User: The target is a histidine triad (HIT) protein from Pseudomonadota: MFQLHERLAADTHKLGESRLCDVLLMNDNTWPWVILVPRVSGIREIYELPNEQQQRLLFESSALSEGMMELFGGDKMNVAALGNMVPQLHLHHIVRYQGDPAWPGPVWGKQPPVPYTEEQQASVKAKLQPLLEQLA

The starting nanobody, numbered sequentially like the target, is: QVQLVESGGGLVQAGGSLRLSCAASGSSISDKLMGWYRQAPGKQRELVAAIMPFGGLNYADSVKGRFTISRDNAKNTVYLQMNSLKPGDTAVYYCNLKVPRRGRSVSYWGQGTQVTVSS

Predicted structure:
């Protein structure tokens, strides 16, 4: 039975579900940062998914990336799976800006996360909602 | 047409305060990257403070604890409150707005406002 890893649940706000994934907002208001977690029990790596689901994951990741860039602009999309602390497969999608606090390096380890306020969270959820509907 | 107009610069003694304003027209500033940059004579333009699209803040180390960036979406204006000013803060201050366009960002800049801090 699929269960979201407790650290992912603790560090994020759930935005909704795509056909394949839980769609999570990283609770750090420094970057537009959305995580896809395939709802498949016991999966740690992309190659462990059946081929059809690997293709679906790529589709959802690409569509999310394109939609986030249309909504927020940015200089680059960073897409990564970093599973050393949280082995459950999860795929980060982060809009990067020249002038963001970590540019040009990765966002990890640069600064403590800054949680969304309730107002900020409501605003970003509303902005992302139409994109999530496209992924269902 | 996007335009940014800075105001609030001037001459101030060390230890004093100034508040810069940047009024935007032709684009909403809501959920967009806005920042203040400064350039002293003979130096490269450097980031001073930025508001990320979702509200996260970024400050240059040299101004942390002394400067505060904020915005008022209803007035379409971003502010830089500058406290405990030092002679090293002397520069032309520029407002920047990054606007999403076809999956990229387009930067708009104001004309700049001079801040001079006397010792």
């Amino acid at each position: 039975m699929f269960q979201l890893h407790e650290r992912l649940a603790a560090d994020t706000h759930k935005l909704g579900e795509s056909r394949l994934c839980d769609v999570l907002l990283m609770n750090d208001n420094t970057w537009p940062w959305v995580i896809l977690v395939p709802r498949v029990s016991g999966i740690r790596e992309i190659y462990e998914l059946p081929n059809e689901q690997q293709q679906r994951l790529l589709f959802e990741s690409s569509a999310l990336s394109e939609g986030m860039m249309e909504l927020f602009g940015g200089d680059k999309m960073n897409v990564a799976a970093l599973g050393n602390m949280v082995p459950q497969l999860h795929l980060h999608h982060i809009v990067r800006y020249q002038g963001d606090p970590a540019w040009p390096g990765p966002v990890w380890g640069k600064q403590p996360p800054v949680p969304y306020t309730e107002e900020q969270q409501a605003s970003v959820k509303a902005k992302l909602q139409p994109l999530l509907e496209q992924l269902a | 047409q996007v335009q940014l107009v800075e105001s609030g610069g001037g001459l101030v003694q060390a230890g004093g305060s100034l508040r810069l304003s940047c009024a935007a027209s032709g684009s909403s500033i809501s959920d967009k990257l806005m920042g203040w940059y400064r350039q002293a004579p003979g130096k490269q333009r450097e980031l001073v403070a930025a508001i990320m699209p979702f509200g996260g803040l970024n400050y240059a180390d040299s101004v942390k604890g002394r400067f505060t960036i904020s915005r008022d979406n209803a007035k379409n204006t971003v502010y830089l409150q500058m406290n405990s000013l030092k002679p090293g803060d002397t520069a032309v201050y520029y407002c920047n707005l990054k606007v999403p366009r076809r999956g990229r960002s387009v930067s708009y800049w104001g004309q700049g406002t001079q801040v001079t801090v006397s010792s």

All structures and binding effects here are computed, not measured.

The first step swaps in D31R, G55L and P100W. Which way does affinity move?

Model: Downward, by prediction. In CDR1, R31 loses the salt bridge to target K127, whose charge it now shares. L55 in CDR2 gains contact with target N29, Y116 and Q120, but neighboring G56 loses its backbone hydrogen bond to N29. In CDR3, W100 leaves target L71, F72 and G73 for G74, D75 and Y97. Any of these could contribute.

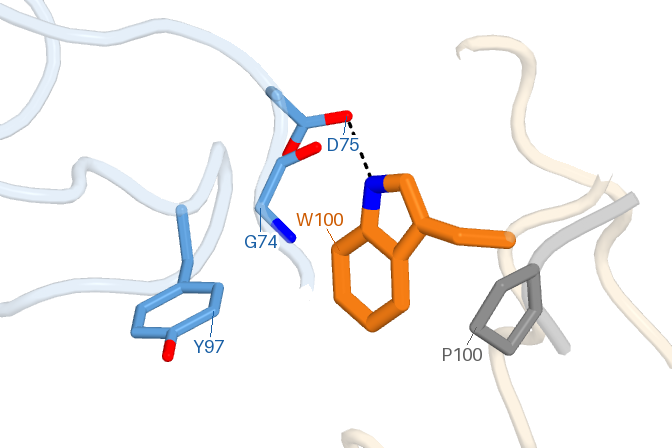
Close-up of P100W near target G74, D75 and Y97, with the old side chain gray, the new one orange and target residues blue. These views use one predicted model apiece and draw its polar contacts as dashes; some don't hold up in repeat predictions, and the text doesn't count them.

User: True or false: R102I would outperform the best design so far.

Model: False, it is predicted to underperform. R102 in CDR3 only grazes target E70, and isoleucine finds no lasting contact. So small a change does not explain the drop.

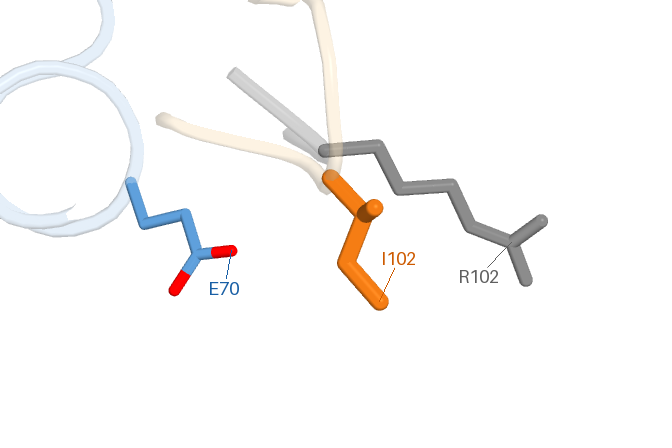
Close-up of R102I with target E70.

User: What do P53V, G55P and G56S do to binding?

Model: They impair it in the prediction. In CDR2, V53 loses most of proline's contact with target Y97. P55 rests against target N29 and Q120, and S56 hydrogen-bonds to N29, but the backbone-to-backbone bond is gone. Binder M52 also leaves target T30 and D100, suggesting that the loop sits less well.

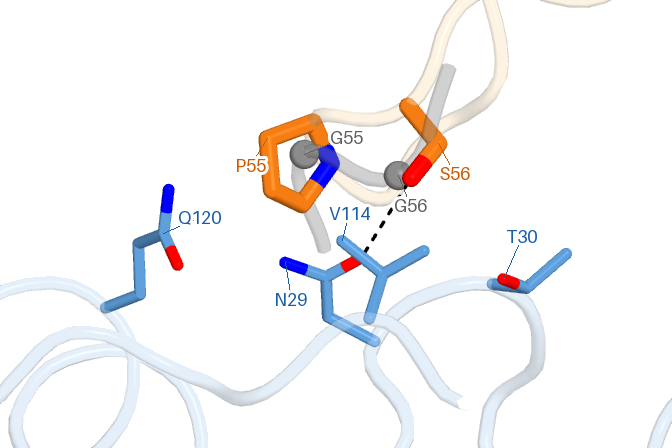
Close-up of G56S and G55P with target N29, T30, V114 and Q120.

User: What does F54V do to the interaction?

Model: It is predicted to tighten it. Valine keeps this CDR2 position's contacts with target N29, P32, F72, Y116 and V124, and adds W31. A compact side chain may fit this largely hydrophobic pocket more comfortably than a ring. F54V carries forward.

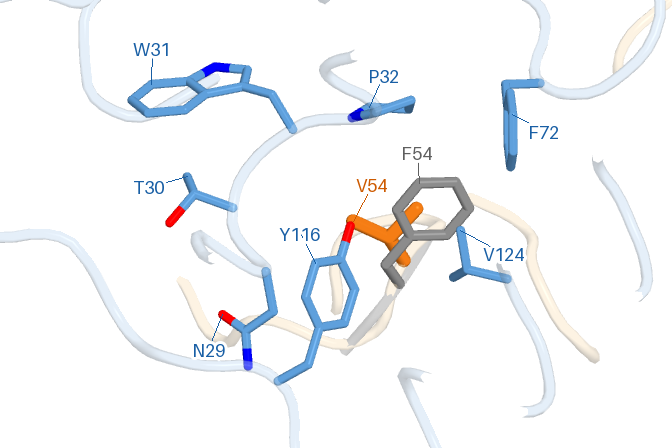
Close-up of F54V among target N29, W31, P32, F72, Y116 and V124.

User: With D31E, L33Y and R101Y added, how does binding compare with the best design so far?

Model: The modelled binding is tighter. The longer E31 keeps the salt bridge to target K127 and also hydrogen-bonds to S123. Y33 in CDR1 covers target G99 as well as Y97. Position 101 in CDR3 has no stable contact either way. The CDR1 gains are plausible causes, though no swap is isolated. All three are kept.

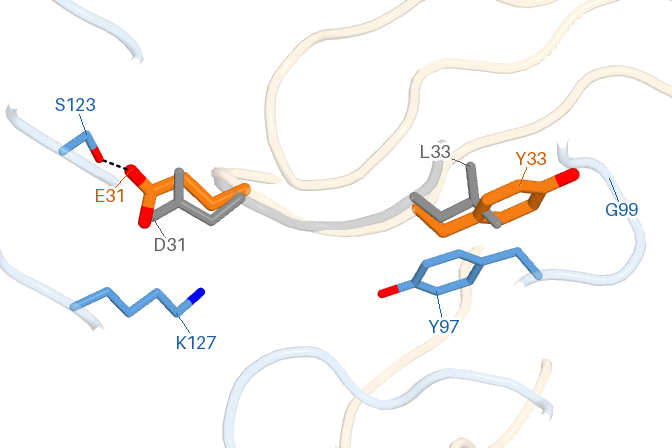
Close-up of D31E and L33Y with target Y97, G99, S123 and K127.

User: Which way do Y33M, N58G and S105G shift affinity?

Model: Predicted affinity drops. M33 still reaches target Y97 and G99. G58 in CDR2 loses asparagine's hydrogen bond to the target G99 backbone and most contact with P101. G105 in CDR3 bonds to the backbone of target G73 and G74 but gives up serine's bond to D75. The missing polar side chains may be the cost.

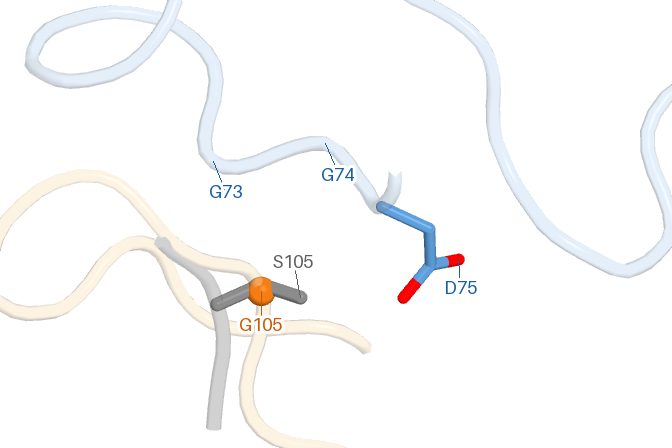
Close-up of S105G with target G73, G74 and D75.

User: True or false: S28T would beat the best design so far.

Model: False, the two are expected to tie. Neither serine nor threonine at this CDR1 position engages the target consistently, and the swap is not kept.

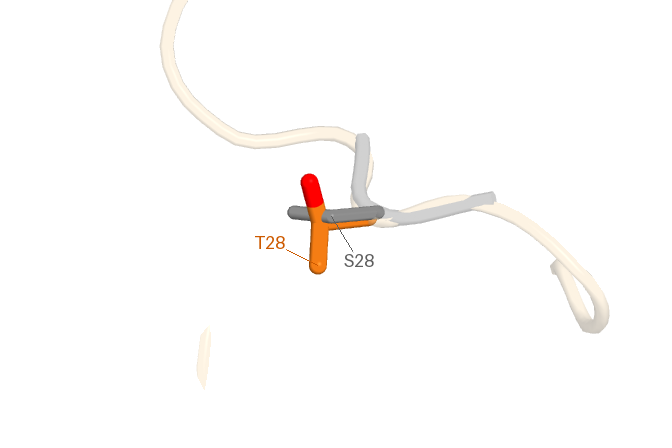
Close-up of S28T, with no target residue near enough to draw.

User: How do G55R, G56N and R102M affect binding?

Model: They severely impair predicted binding. R55 only brushes target Q120, and M102 has no lasting partner. N56 reaches target N29, T30 and V114, hydrogen-bonding to T30, but loses the backbone bond to N29. Meanwhile, binder V54 slips from target W31 and F72. Replacing the glycines may distort the loop that seats the valine.

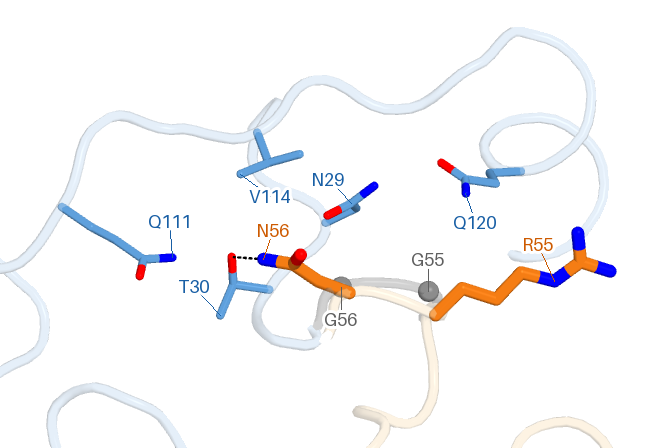
Close-up of G56N and G55R with target N29, T30, Q111, V114 and Q120.

User: What happens to the interaction with E31D, M34A and S105T?

Model: Nothing notable; it is predicted to hold. D31 keeps the salt bridge to target K127 but not the bond to S123. Position 34 in CDR1 stays out of the interface. T105 trades target D75 for a bond to the G74 backbone, while binder P100 shifts from target L71 and F72 toward E70. Gains and losses may cancel, and nothing is kept.

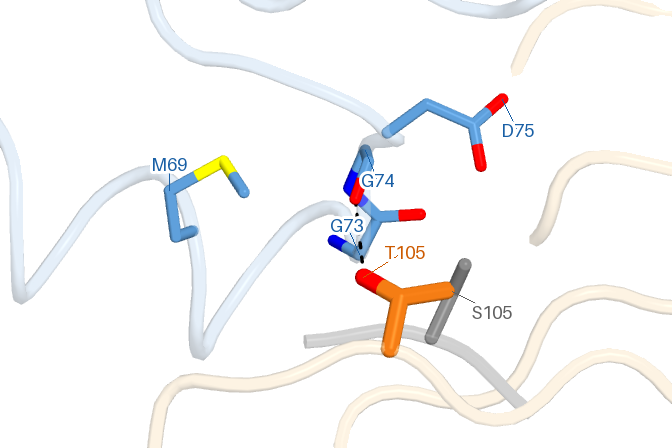
Close-up of S105T with target M69, G73, G74 and D75.

User: How does R102G compare with the best design so far?

Model: It is expected to bind about as well, so it is set aside. The faint contact with target E70 goes, as does binder P100's contact with target L71. Arginine thus seems dispensable, and losing its charge is unlikely to explain the R102I result.

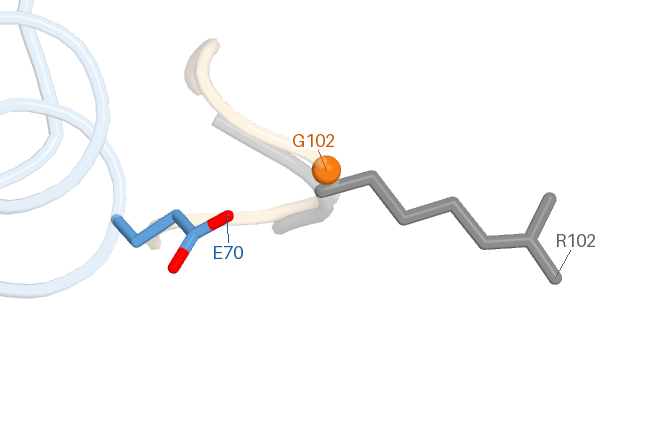
Close-up of R102G with target E70.

User: Where do V54Y, R102V and S105K take affinity?

Model: Down, in the prediction. Y54 makes backbone hydrogen bonds involving target N29 and Q120 but loses W31 and P32, and binder G56 loses its bond to N29. V102 has no stable contact, while K105 forms a salt bridge with target D75. A ring may again suit the pocket less well, though the other swaps could share the cost.

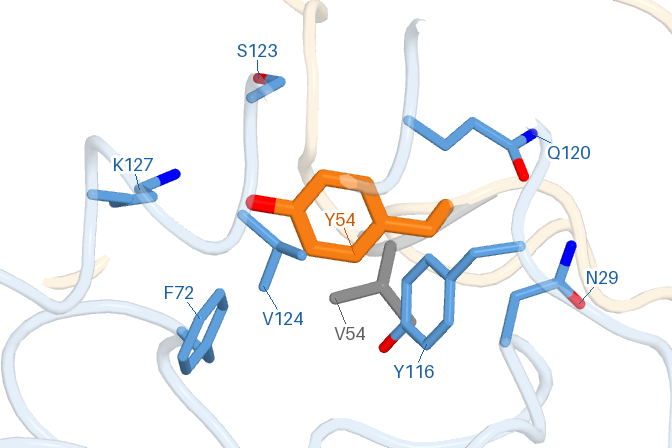
Close-up of V54Y with target N29, F72, Y116, Q120 and V124.

User: True or false: R102G, S105H and S107D together would outperform the best design so far.

Model: True, according to the prediction. H105 keeps the bond to the target G73 backbone and lies against D75 instead of hydrogen-bonding to it. G102 only skims target E70, D107 in CDR3 has no lasting contact, and binder K98 loses its salt bridge to target D75. These contacts do not explain the gain. R102G alone was neutral, which points to the other swaps or the combination. All three carry forward.

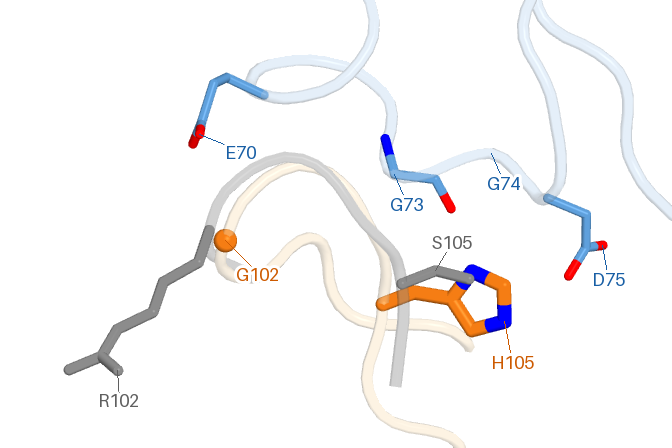
Close-up of S105H and R102G with target E70, G73, G74 and D75.

User: What does E31Q do to binding?

Model: It leaves predicted binding about unchanged. Glutamine gives up the salt bridge but stays against target K127 and hydrogen-bonds with both it and S123. Neutral polar contacts apparently can stand in for the charge. E31 stays.

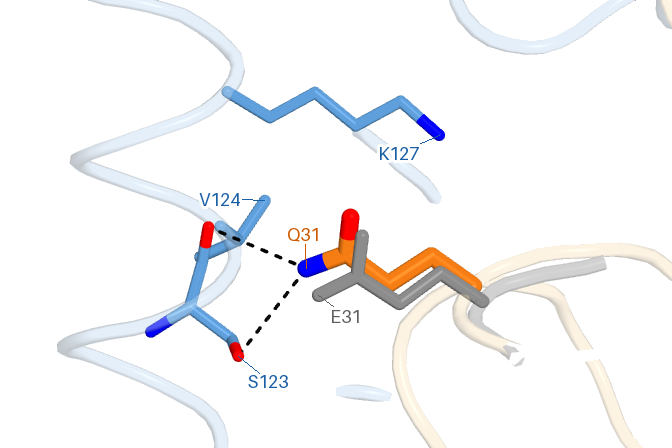
Close-up of E31Q with target S123, V124 and K127.

User: And what does Y33D do to the interaction?

Model: It loosens the modelled interaction sharply. Aspartate still meets target Y97 but no longer reaches G99. The starting leucine also missed G99, so the likely cost includes putting a small, charged group, which prefers water, against an aromatic ring.

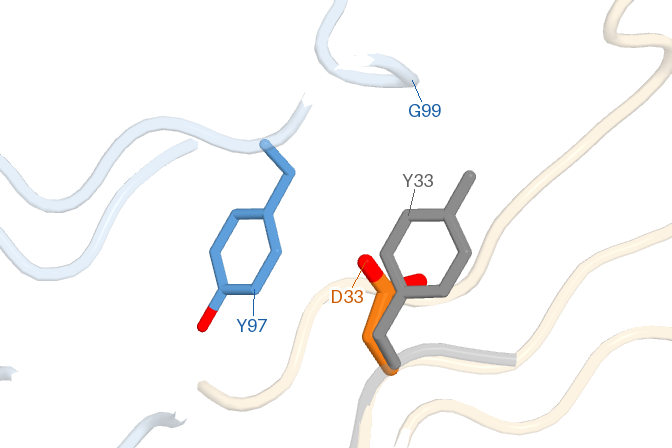
Close-up of Y33D with target Y97 and G99.

User: How does a variant with G56Y, N58D and R104L compare with the best design so far?

Model: It is predicted to bind far more weakly. Y56 keeps the backbone bond to target N29 and spreads over T30, P101, Q111 and V114. L104 in CDR3, like arginine, only brushes target G73 and G74. D58 loses the bond to the target G99 backbone, and binder Y33 and framework L47 also leave G99. Aspartate cannot donate a hydrogen bond as asparagine does and may be repelled by target D100, though the bulky tyrosine could contribute too.

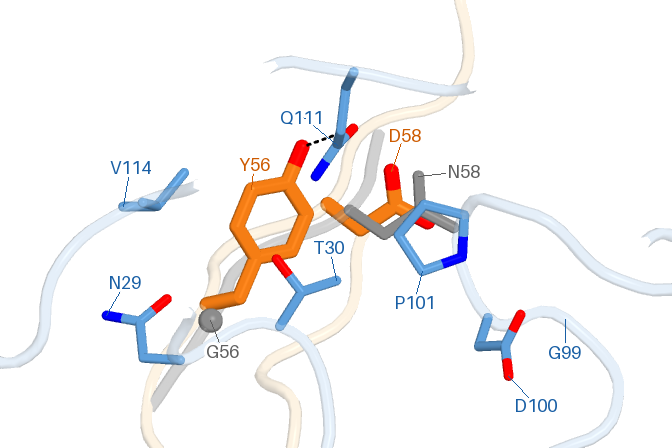
Close-up of G56Y and N58D with target N29, T30, G99, D100, P101 and Q111.

User: In which direction do Y33F, V54L and G102R move affinity?

Model: Neither; it is predicted to stay about level. F33 covers target Y97 and G99, suggesting that tyrosine's hydroxyl is unnecessary. L54 loses target N29 and W31 but holds P32, F72, Y116 and V124. R102 finds no stable partner. None is kept.

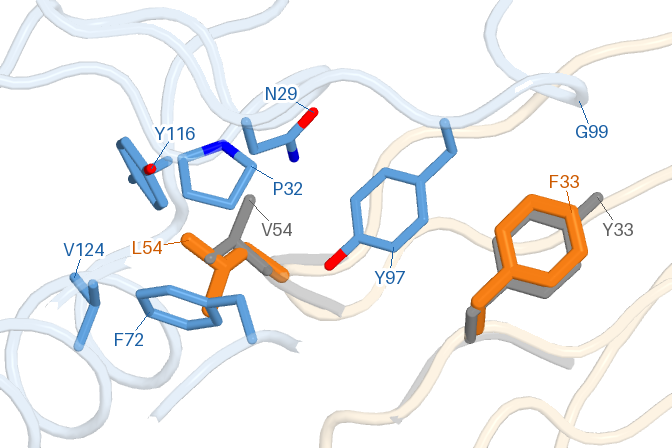
Close-up of V54L and Y33F with target N29, P32, F72, Y97, G99, Y116 and V124.

User: Which design is best overall, and what does this target want?

Model: The best carries D31E, L33Y, F54V, R101Y, R102G, S105H and S107D. Its interface is predicted with confidence, and it is expected to bind far better than the start: QVQLVESGGGLVQAGGSLRLSCAASGSSISEKYMGWYRQAPGKQRELVAAIMPVGGLNYADSVKGRFTISRDNAKNTVYLQMNSLKPGDTAVYYCNLKVPYGGRHVDYWGQGTQVTVSS

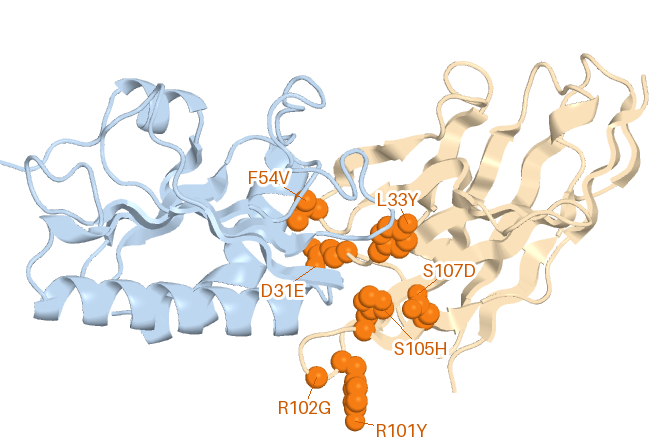
The whole final complex, with the target pale blue, the binder pale orange and side chains that differ from the start as orange spheres.

The predictions favor a compact aliphatic side chain at binder position 54, in the target pocket around P32, F72, Y116 and V124. They favor an aromatic at 33 over target Y97 and G99, and an acid or amide at 31 facing target S123 and K127.

In CDR2, they favor keeping M52 against target T30 and D100, P53 against Y97, G55 and G56 beside N29, and N58 bonded to the G99 backbone. In CDR3, they favor P100 against target L71, F72 and G73, and a residue such as histidine at 105 that bonds to the G73 backbone.

The clearest things to avoid are aspartate at 33 and, less strongly, phenylalanine at 54 or isoleucine at 102. Arginine at 31, tryptophan at 100 and replacements at 55, 56 or 58 also look unfavorable, though they appear only in combined swaps. Extra contacts alone do not ensure better predicted binding, especially when existing hydrogen bonds to the target's backbone are lost.